The target was a bacterial DUF488 domain-containing protein, with this sequence: MSRQKTKIELARAYDASAPAGQYRVLIDRIWPRGVKKEELKIDVWKKDLAPSTELRKWFNHDSERWDEFRKRYFEELDGRENEVAELLEASGGKVILLLYGAKDEQHNQAVALKQWIEQNTTSRRNA

The starting binder was this nanobody, numbered sequentially along its chain: QVQLQESGGGLVQAGGSLRLSCAASGRTSSLYSMGWFRQAPGKEREFVATVRLSGSSTVYADFVKGRFTLSRDNAKNMVYLQMNSLKPEDTAVYYCGAPDTRLLFTSQDYYDYWGQGTQVTVSS

Modelled complex:
């Protein structure tokens, strides 16, 4: 039996109009300022999958540090394989929506986490 | 292609032990993990244990409670499930399985390769 590939989408936490039916996951370590829980409607808050406080502060939204940030964050995620597997299983086959607070939509932890998950869930027999 | 073959099932009295084996063949270098599930008549197939083949990471279902131990022999492409202190409720067909992807999954929905199963019967 072949499992459907998990689809991962991204949205800023400040965009309140996410489609219904997704598995909504917040991956900020700190709750986004000014966002009400009722507006965000998350299914789970995965603080432990967010970058460490040290890494987040070092990165400081500096796009010139993106490649190194991604390398270090992947190293943190490599230590969290079981937590990622649990997240994927909890989604129940729904599209996973990764929610993040950062303004930079191209260089943030949600982009990196999506890449890491896709790399670790691509079929090895197709490589 | 990966093929999985279980062995070691049988009849044992409560409190006894059995050792199940799973042999992997084919493109085994592509495997990240191998695990065990079980299915009693009329029930869903349930997770028992899984192990990462490069390293020592192992996940056990809560009901195991230290009674079962996974081990592996990578030179022979074998994974073993040592089952001790067996109870009648452990009676089931035991299946060896493996995902085609990375990570240690506990849901059968993420497993792509399966063996034929081996019967374990624990009498009271």
């Amino acid at each position: 039996m072949s499992r459907q590939k998990t689809k991962i989408e991204l949205a800023r936490a400040y965009d309140a109009s996410a489609p219904a039916g997704q598995y909504r996951v917040l991956i900020d370590r700190i709750w986004p300022r000014g966002v009400k829980k009722e507006e965000l409607k998350i299914d789970v808050w995965k603080k432990d999958l967010a970058p460490s406080t040290e890494l987040r502060k070092w990165f400081n939204h500096d796009s010139e540090r993106w490649d190194e940030f991604r390398k270090r964050y992947f190293e943190e995620l490599d230590g969290r394989e079981n937590e990622v597997a649990e997240l994927l299983e909890a989604s129940g086959g729904k599209v996973i929506l990764l929610l993040y607070g950062a303004k930079d939509e191209q260089h943030n932890q949600a982009v990196a986490l999506k890449q890491w998950i896709e790399q670790n869930t691509t079929s090895r027999r197709n490589a | 292609q990966v093929q999985l073959q279980e062995s070691g099932g049988g009849l044992v009295q409560a409190g006894g032990s059995l050792r199940l084996s799973c042999a992997a063949s084919g493109r085994t270098s592509s495997l990240y993990s191998m695990g065990w599930f079980r299915q009693a008549p009329g029930k869903e197939r349930e997770f028992v244990a899984t192990v990462r083949l490069s390293g020592s990471s192992t996940v056990y279902a809560d009901f195991v409670k230290g009674r079962f131990t996974l081990s592996r022999d990578n030179a022979k492409n074998m994974v073993y499930l040592q089952m001790n202190s067996l109870k009648p409720e452990d009676t089931a067909v035991y299946y060896c399985g493996a995902p085609d992807t990375r990570l240690l999954f506990t849901s059968q929905d993420y497993y792509d390769y399966w063996g034929q199963g081996t019967q374990v019967t624990v009498s009271s």

All structures and effects on binding were predicted by computation, and none was measured in the laboratory.

The first mutant carried L103R in CDR3. The binder's Leu103 had rested against Glu81, Ala85, Trp116 and Asn120 on the target's helices. Predicted binding was far weaker than for the starting design, and leucine was kept. The mutant could not be placed reliably on the target. A site built partly from alanine and tryptophan probably suited a compact hydrophobic side chain better than a long, charged one, even with a glutamate nearby.

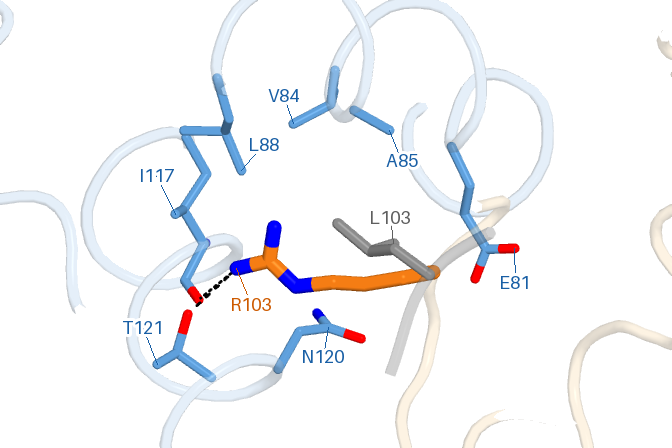
L103R is shown near target Glu81, Ala85 and Asn120, with the old side chain in gray, the new one in orange and target residues in blue. In every panel, a dashed line is a polar contact in that particular model; only those that persist from model to model count as bonds in the text.

D100Y replaced a CDR3 aspartate that hydrogen-bonded to target Ser123, formed a salt bridge with Arg125 and paired backbone to backbone with Arg124. This mutant was predicted to bind worse than the starting design and was dropped. No dependable model of its complex emerged, but tyrosine presumably gave up a small, acidic hydrogen-bond acceptor that matched this basic loop of the target.

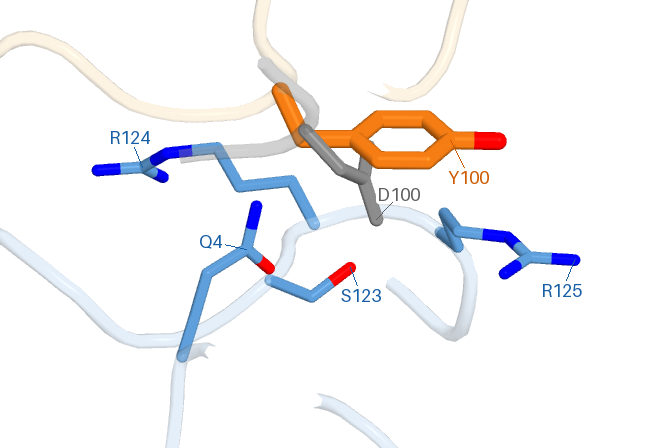
D100Y is shown beside target Ser123, Arg124 and Arg125.

R52Y, D100T and T101N were made together. The binder's Arg52, in CDR2, had formed a salt bridge with target Glu81, while its Asp100 held the basic loop and its Thr101 lay against target Thr121. Predicted binding weakened, so the starting design remained the best design so far. The new contacts were uncertain. Removing the charges behind both salt bridges was a plausible cause, although no single substitution could be blamed.

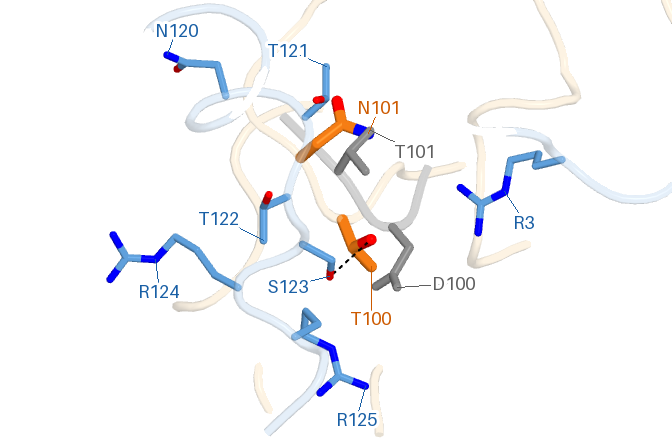
D100T and T101N are shown along the target stretch from Asn120 to Arg125.

The next mutant combined S30G in CDR1 with T106I and Y110W in CDR3. The backbone of binder Ser30 had hydrogen-bonded to target Arg124, and binder Thr106 had bonded to target Glu89 through both backbone and side chain. Binder Tyr110 had leaned on target Leu88 and Glu89, with a hydrogen bond to the Leu88 backbone. The mutant was predicted to bind better, and all three substitutions were carried forward. Gly30 made no lasting contact, and Ile106 kept only the backbone bond. Trp110 packed against target Lys5, Leu88 and Thr121, and its backbone bonded to Lys5. The larger ring may have bridged the target's helices and N-terminal segment, though it was never tested alone.

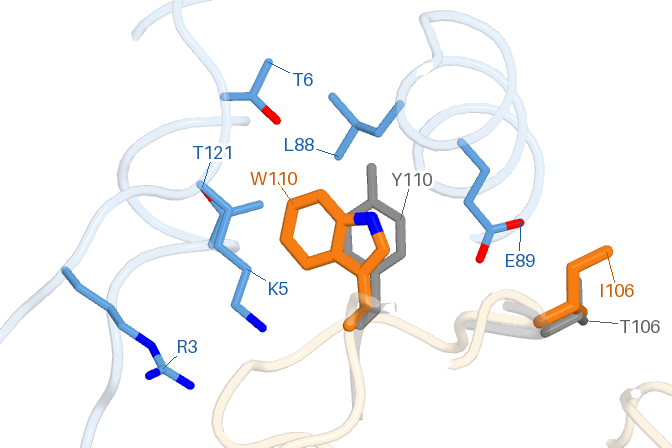
Y110W and T106I are shown with target Lys5, Leu88, Glu89 and Thr121.

D100M, R102E and I106K all altered charges in CDR3. Binder Asp100 had engaged target Ser123 and Arg125, binder Arg102 had held target Asn120 through backbone and side chain, and the backbone of binder Ile106 had bonded to target Glu89. Predicted binding was weaker than for the best design so far, and the set was discarded. Glu102 and Lys106 retained the backbone bonds, but Met100 only grazed Ser123, and binder Tyr32 lost a hydrogen bond to target Glu81. The missing side-chain bonds at positions 100 and 102 probably contributed.

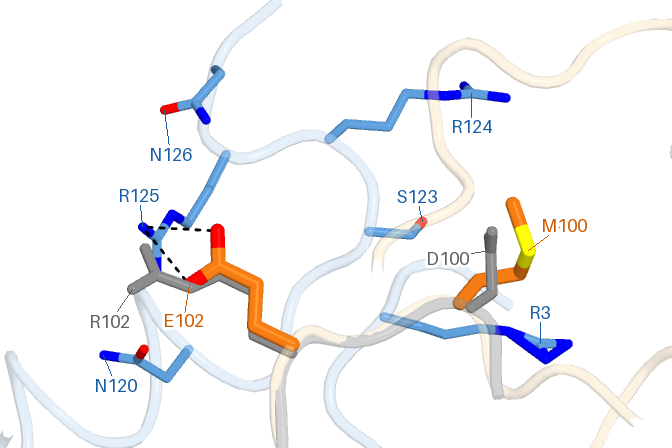
D100M and R102E are shown near target Asn120, Ser123 and Arg125.

Y32I, I106V and D109S came next. Binder Tyr32 had hydrogen-bonded to target Glu81, while the backbones of binder Ile106 and Asp109 had bonded to target Glu89 and Lys5, respectively. This combination was predicted to bind worse and was not kept. Val106 preserved its bond and packed against Glu89, but Ile32 and Ser109 merely brushed target Arg124 and Arg3. The lost hydrogen bonds may have outweighed the added packing.

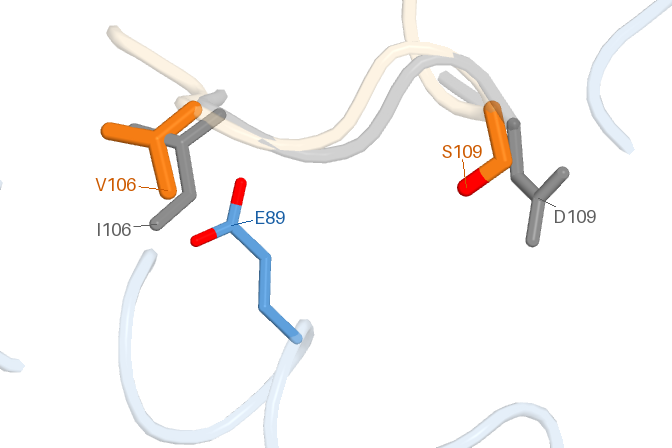
I106V and D109S are shown with target Glu89.

D109R alone reversed the charge of the CDR3 residue whose backbone had bonded to target Lys5. Predicted binding was stronger, making this the best design so far. Arg109 hydrogen-bonded to the backbones of target Lys5 and Leu88, and binder Ser107 exchanged its packing against target Glu89 for a hydrogen bond. Arginine's length and hydrogen-bond donors likely let it reach backbone carbonyls that aspartate could not use.

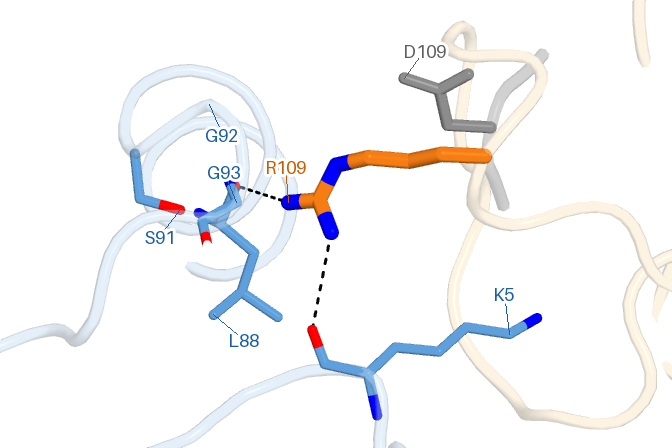
D109R is shown among target Lys5, Leu88, Ser91 and Gly93.

Another CDR3 mutant carried D100W, R102S and Y113R. In the best design so far, Asp100 had bonded to target Ser123 and formed a salt bridge with Arg124. Binder Arg102 had paired with the backbone of target Asn120, and binder Tyr113 had just reached Arg124. The mutant was predicted to bind far worse and was rejected. The nanobody shifted, with Trp100 lying against target Arg3 and Gln4 and bonding to the Thr121 backbone. Ser102 bonded to Asn120, Arg113 sat close to Arg124, and CDR1 lost its bonds to target Arg124 and Glu81. Bulk at position 100 and repulsion between the arginines could both have displaced the binder.

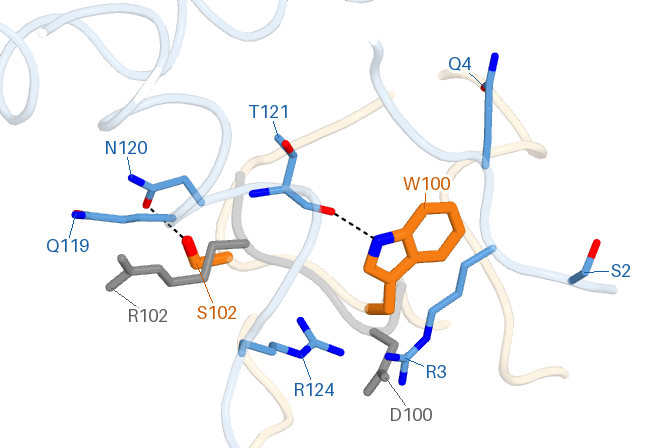
D100W and R102S are shown with target Arg3, Gln4, Asn120 and Thr121.

R52K and S57R in CDR2 were joined by P99S in CDR3. By this stage binder Arg52 only skimmed target Glu81, and neither Ser57 nor Pro99 had a steady partner. Predicted binding strengthened, and all three were retained. Lys52 formed a salt bridge with Glu81, Arg57 packed against and hydrogen-bonded to target Asn82, and Ser99 still made no regular contact. A firmer CDR2 hold on the helix seemed to compensate for CDR1 losing its bonds to target Arg124 and Glu81, although removing the proline might also have reshaped CDR3.

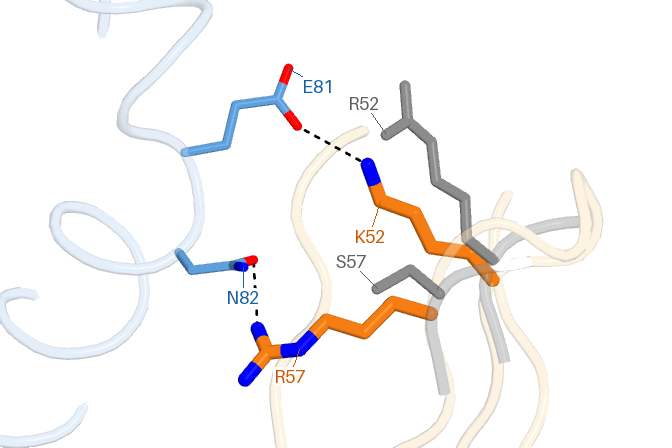
R52K and S57R are shown beside target Glu81 and Asn82.

D100P, S107D and Y113L changed three binder side chains that had hydrogen-bonded to target Ser123, Glu89 and Arg125, respectively. The result was weaker predicted binding, and none was kept. Pro100 still touched Ser123, Asp107 kept a backbone bond to Glu89, and Leu113 lay against target Met1. All three side-chain hydrogen bonds were gone, a likely cost, and placing aspartate beside glutamate may have added repulsion.

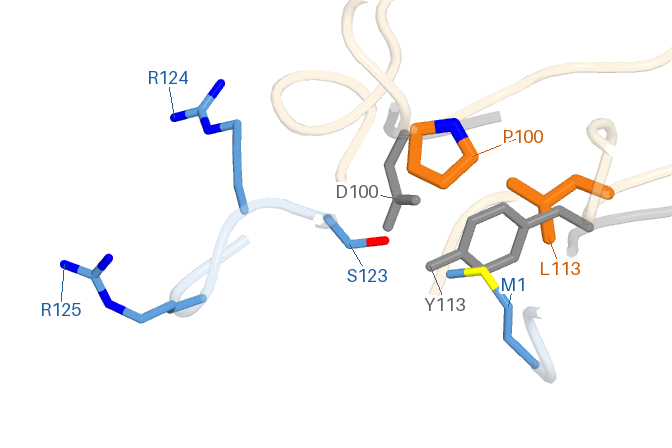
D100P and Y113L are shown with target Met1, Ser123 and Arg125.

T101I put a larger, nonpolar side chain where binder Thr101 had touched target Thr121. Predicted binding was essentially unchanged, so threonine stayed. Ile101 packed more widely, against target Lys5, Thr121, Thr122 and Ser123. However, binder Lys52 lost its salt bridge, and binder Arg102 lost its backbone pairing and packing with target Asn120. The gains and losses apparently cancelled.

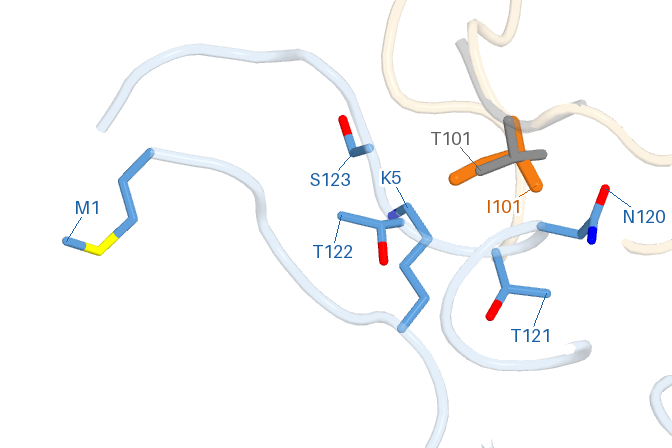
T101I is shown among target Lys5, Thr121, Thr122 and Ser123.

D100E, R102T and S107D replaced binder residues that had hydrogen-bonded to target Ser123, Asn120 and Glu89, respectively. This mutant was predicted to bind far worse and was set aside. Its position on the target was too uncertain for contacts to explain the result. Keeping a negative charge at position 100 was not enough in this combination, though either of the other substitutions could have caused the loss.

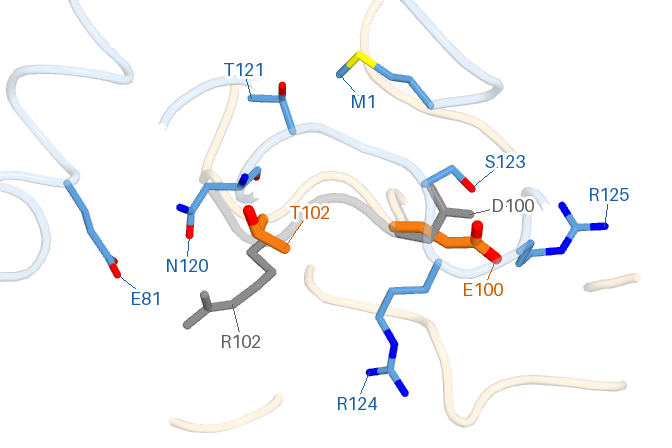
R102T and D100E are shown laid onto the earlier design's pose, near target Asn120, Ser123 and Arg124.

Y32N, T101V and I106R were then introduced together. Binder Tyr32 had made only glancing contact with target Arg124, binder Thr101 had rested on target Thr121, and binder Ile106 had offered a backbone bond to target Glu89. With stronger predicted binding, this mutant became the best design so far. Asn32 had no stable contact, while Val101 packed against target Lys5, Thr121 and Ser123. Arg106 kept the backbone bond and added a salt bridge to target Glu86. Valine may have supplied packing without isoleucine's extra bulk, and arginine plausibly suited the acidic helix, but their effects were not separated.

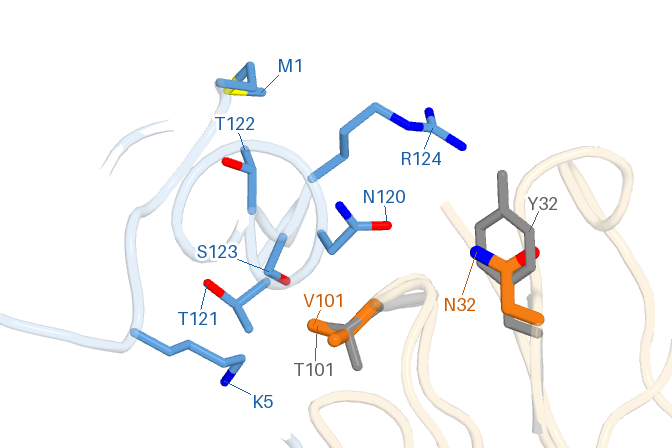
T101V and Y32N are shown with target Lys5, Thr121, Ser123 and Arg124.

G30R, F105Y and D112S followed. Binder Gly30 had scarcely met target Arg124, whereas binder Phe105 had nestled among target Ala85, Leu88, Glu89 and Thr121. Binder Asp112 had formed salt bridges with target Arg3 and Lys5 and a hydrogen bond with Ser123. Predicted binding was much weaker, and the substitutions were abandoned. No trustworthy arrangement of the complex was found. Lost salt bridges, a hydroxyl in a largely nonpolar site and an added positive charge near Arg124 were all possible causes.

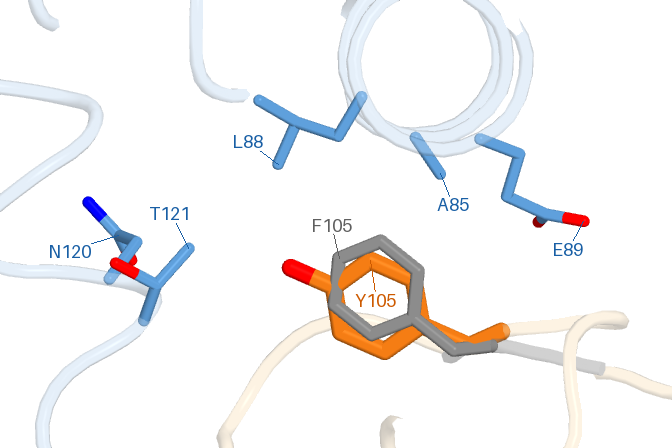
F105Y is shown among target Ala85, Leu88, Glu89 and Thr121.

L103I, F105L and R106I varied the part of CDR3 facing the helices. Binder Leu103 had contacted target Glu81, Ala85, Trp116 and Asn120, binder Phe105 had covered the patch around target Leu88, and binder Arg106 had paired with target Glu86. The mutant was predicted to bind about equally well, so the best design so far stood. Ile103 kept the same partners, Leu105 lost only target Thr121, and Ile106 traded the salt bridge for packing against target Glu89. These sites seemed to tolerate similar hydrophobic side chains, and the salt bridge appeared dispensable in this combination.

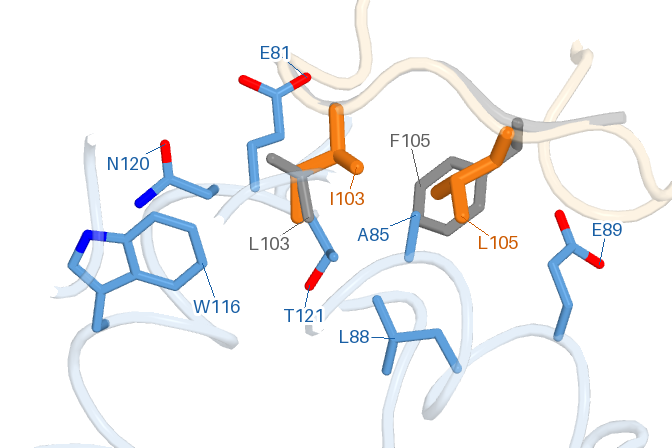
L103I and F105L are shown with target Ala85, Leu88, Trp116 and Asn120.

R109L replaced the binder arginine whose side chain had bonded to the backbone of target Leu88 and whose own backbone had bonded to target Lys5. Predicted binding weakened, and arginine was retained. Leu109 made only a backbone bond to target Arg3. Binder Val101, Ser107 and Trp110 also lost contacts with target Lys5, Glu89 and Leu88, respectively, suggesting that the arginine's hydrogen bonding had helped seat the surrounding loop.

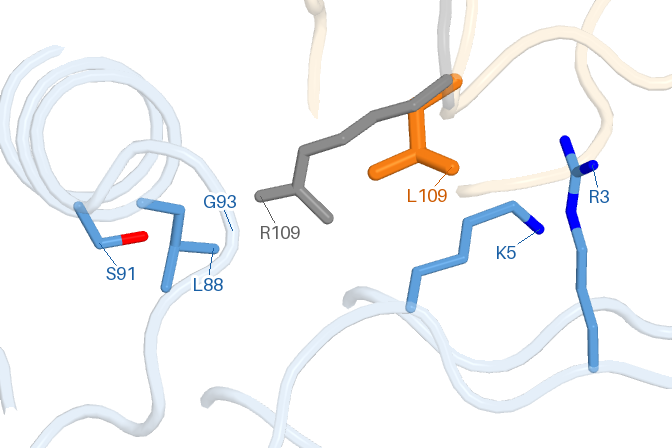
R109L is shown near target Arg3, Lys5 and Leu88.

The best design overall carried S30G, Y32N, R52K, S57R, P99S, T101V, T106R, D109R and Y110W. It was predicted to bind far better than the starting nanobody, and its interface was modelled with confidence.

Its sequence was: QVQLQESGGGLVQAGGSLRLSCAASGRTSGLNSMGWFRQAPGKEREFVATVKLSGSRTVYADFVKGRFTLSRDNAKNMVYLQMNSLKPEDTAVYYCGASDVRLLFRSQRWYDYWGQGTQVTVSS

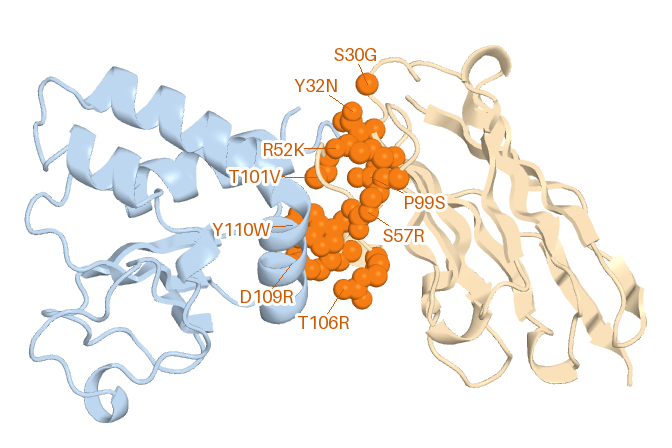
The whole final complex is shown with the target in pale blue, the binder in pale orange and the side chains that differ from the start as orange spheres.

The predictions favored a binder whose CDR3 laid hydrophobic side chains on the target's helices and surrounded them with matched polar groups. Binder Leu103 and Phe105 formed the center, around target Ala85, Leu88 and Trp116, and isoleucine and leucine were tolerated there together. Valine at 101 and tryptophan at 110 extended the packing toward target Lys5 and Thr121.

Around that center, the favored designs set basic residues at 52, 57 and 106 opposite target Glu81, Asn82 and Glu86, with serine at 107 bonding to target Glu89 and arginine at 102 lying along target Asn120. Arginine at 109, reaching the target's backbone, was the only predicted gain traced to a single substitution. Aspartates at 100 and 112 met the target's basic terminal segments, and every mutant that replaced Asp100 was predicted to bind worse.

The clearest things to avoid were arginine at 103, tyrosine at 100 and leucine at 109. On evidence from combined substitutions only, the predictions also disfavored tyrosine at 105, aspartate at 107, replacing Arg102 or Asp112, and adding positive charge near target Arg124.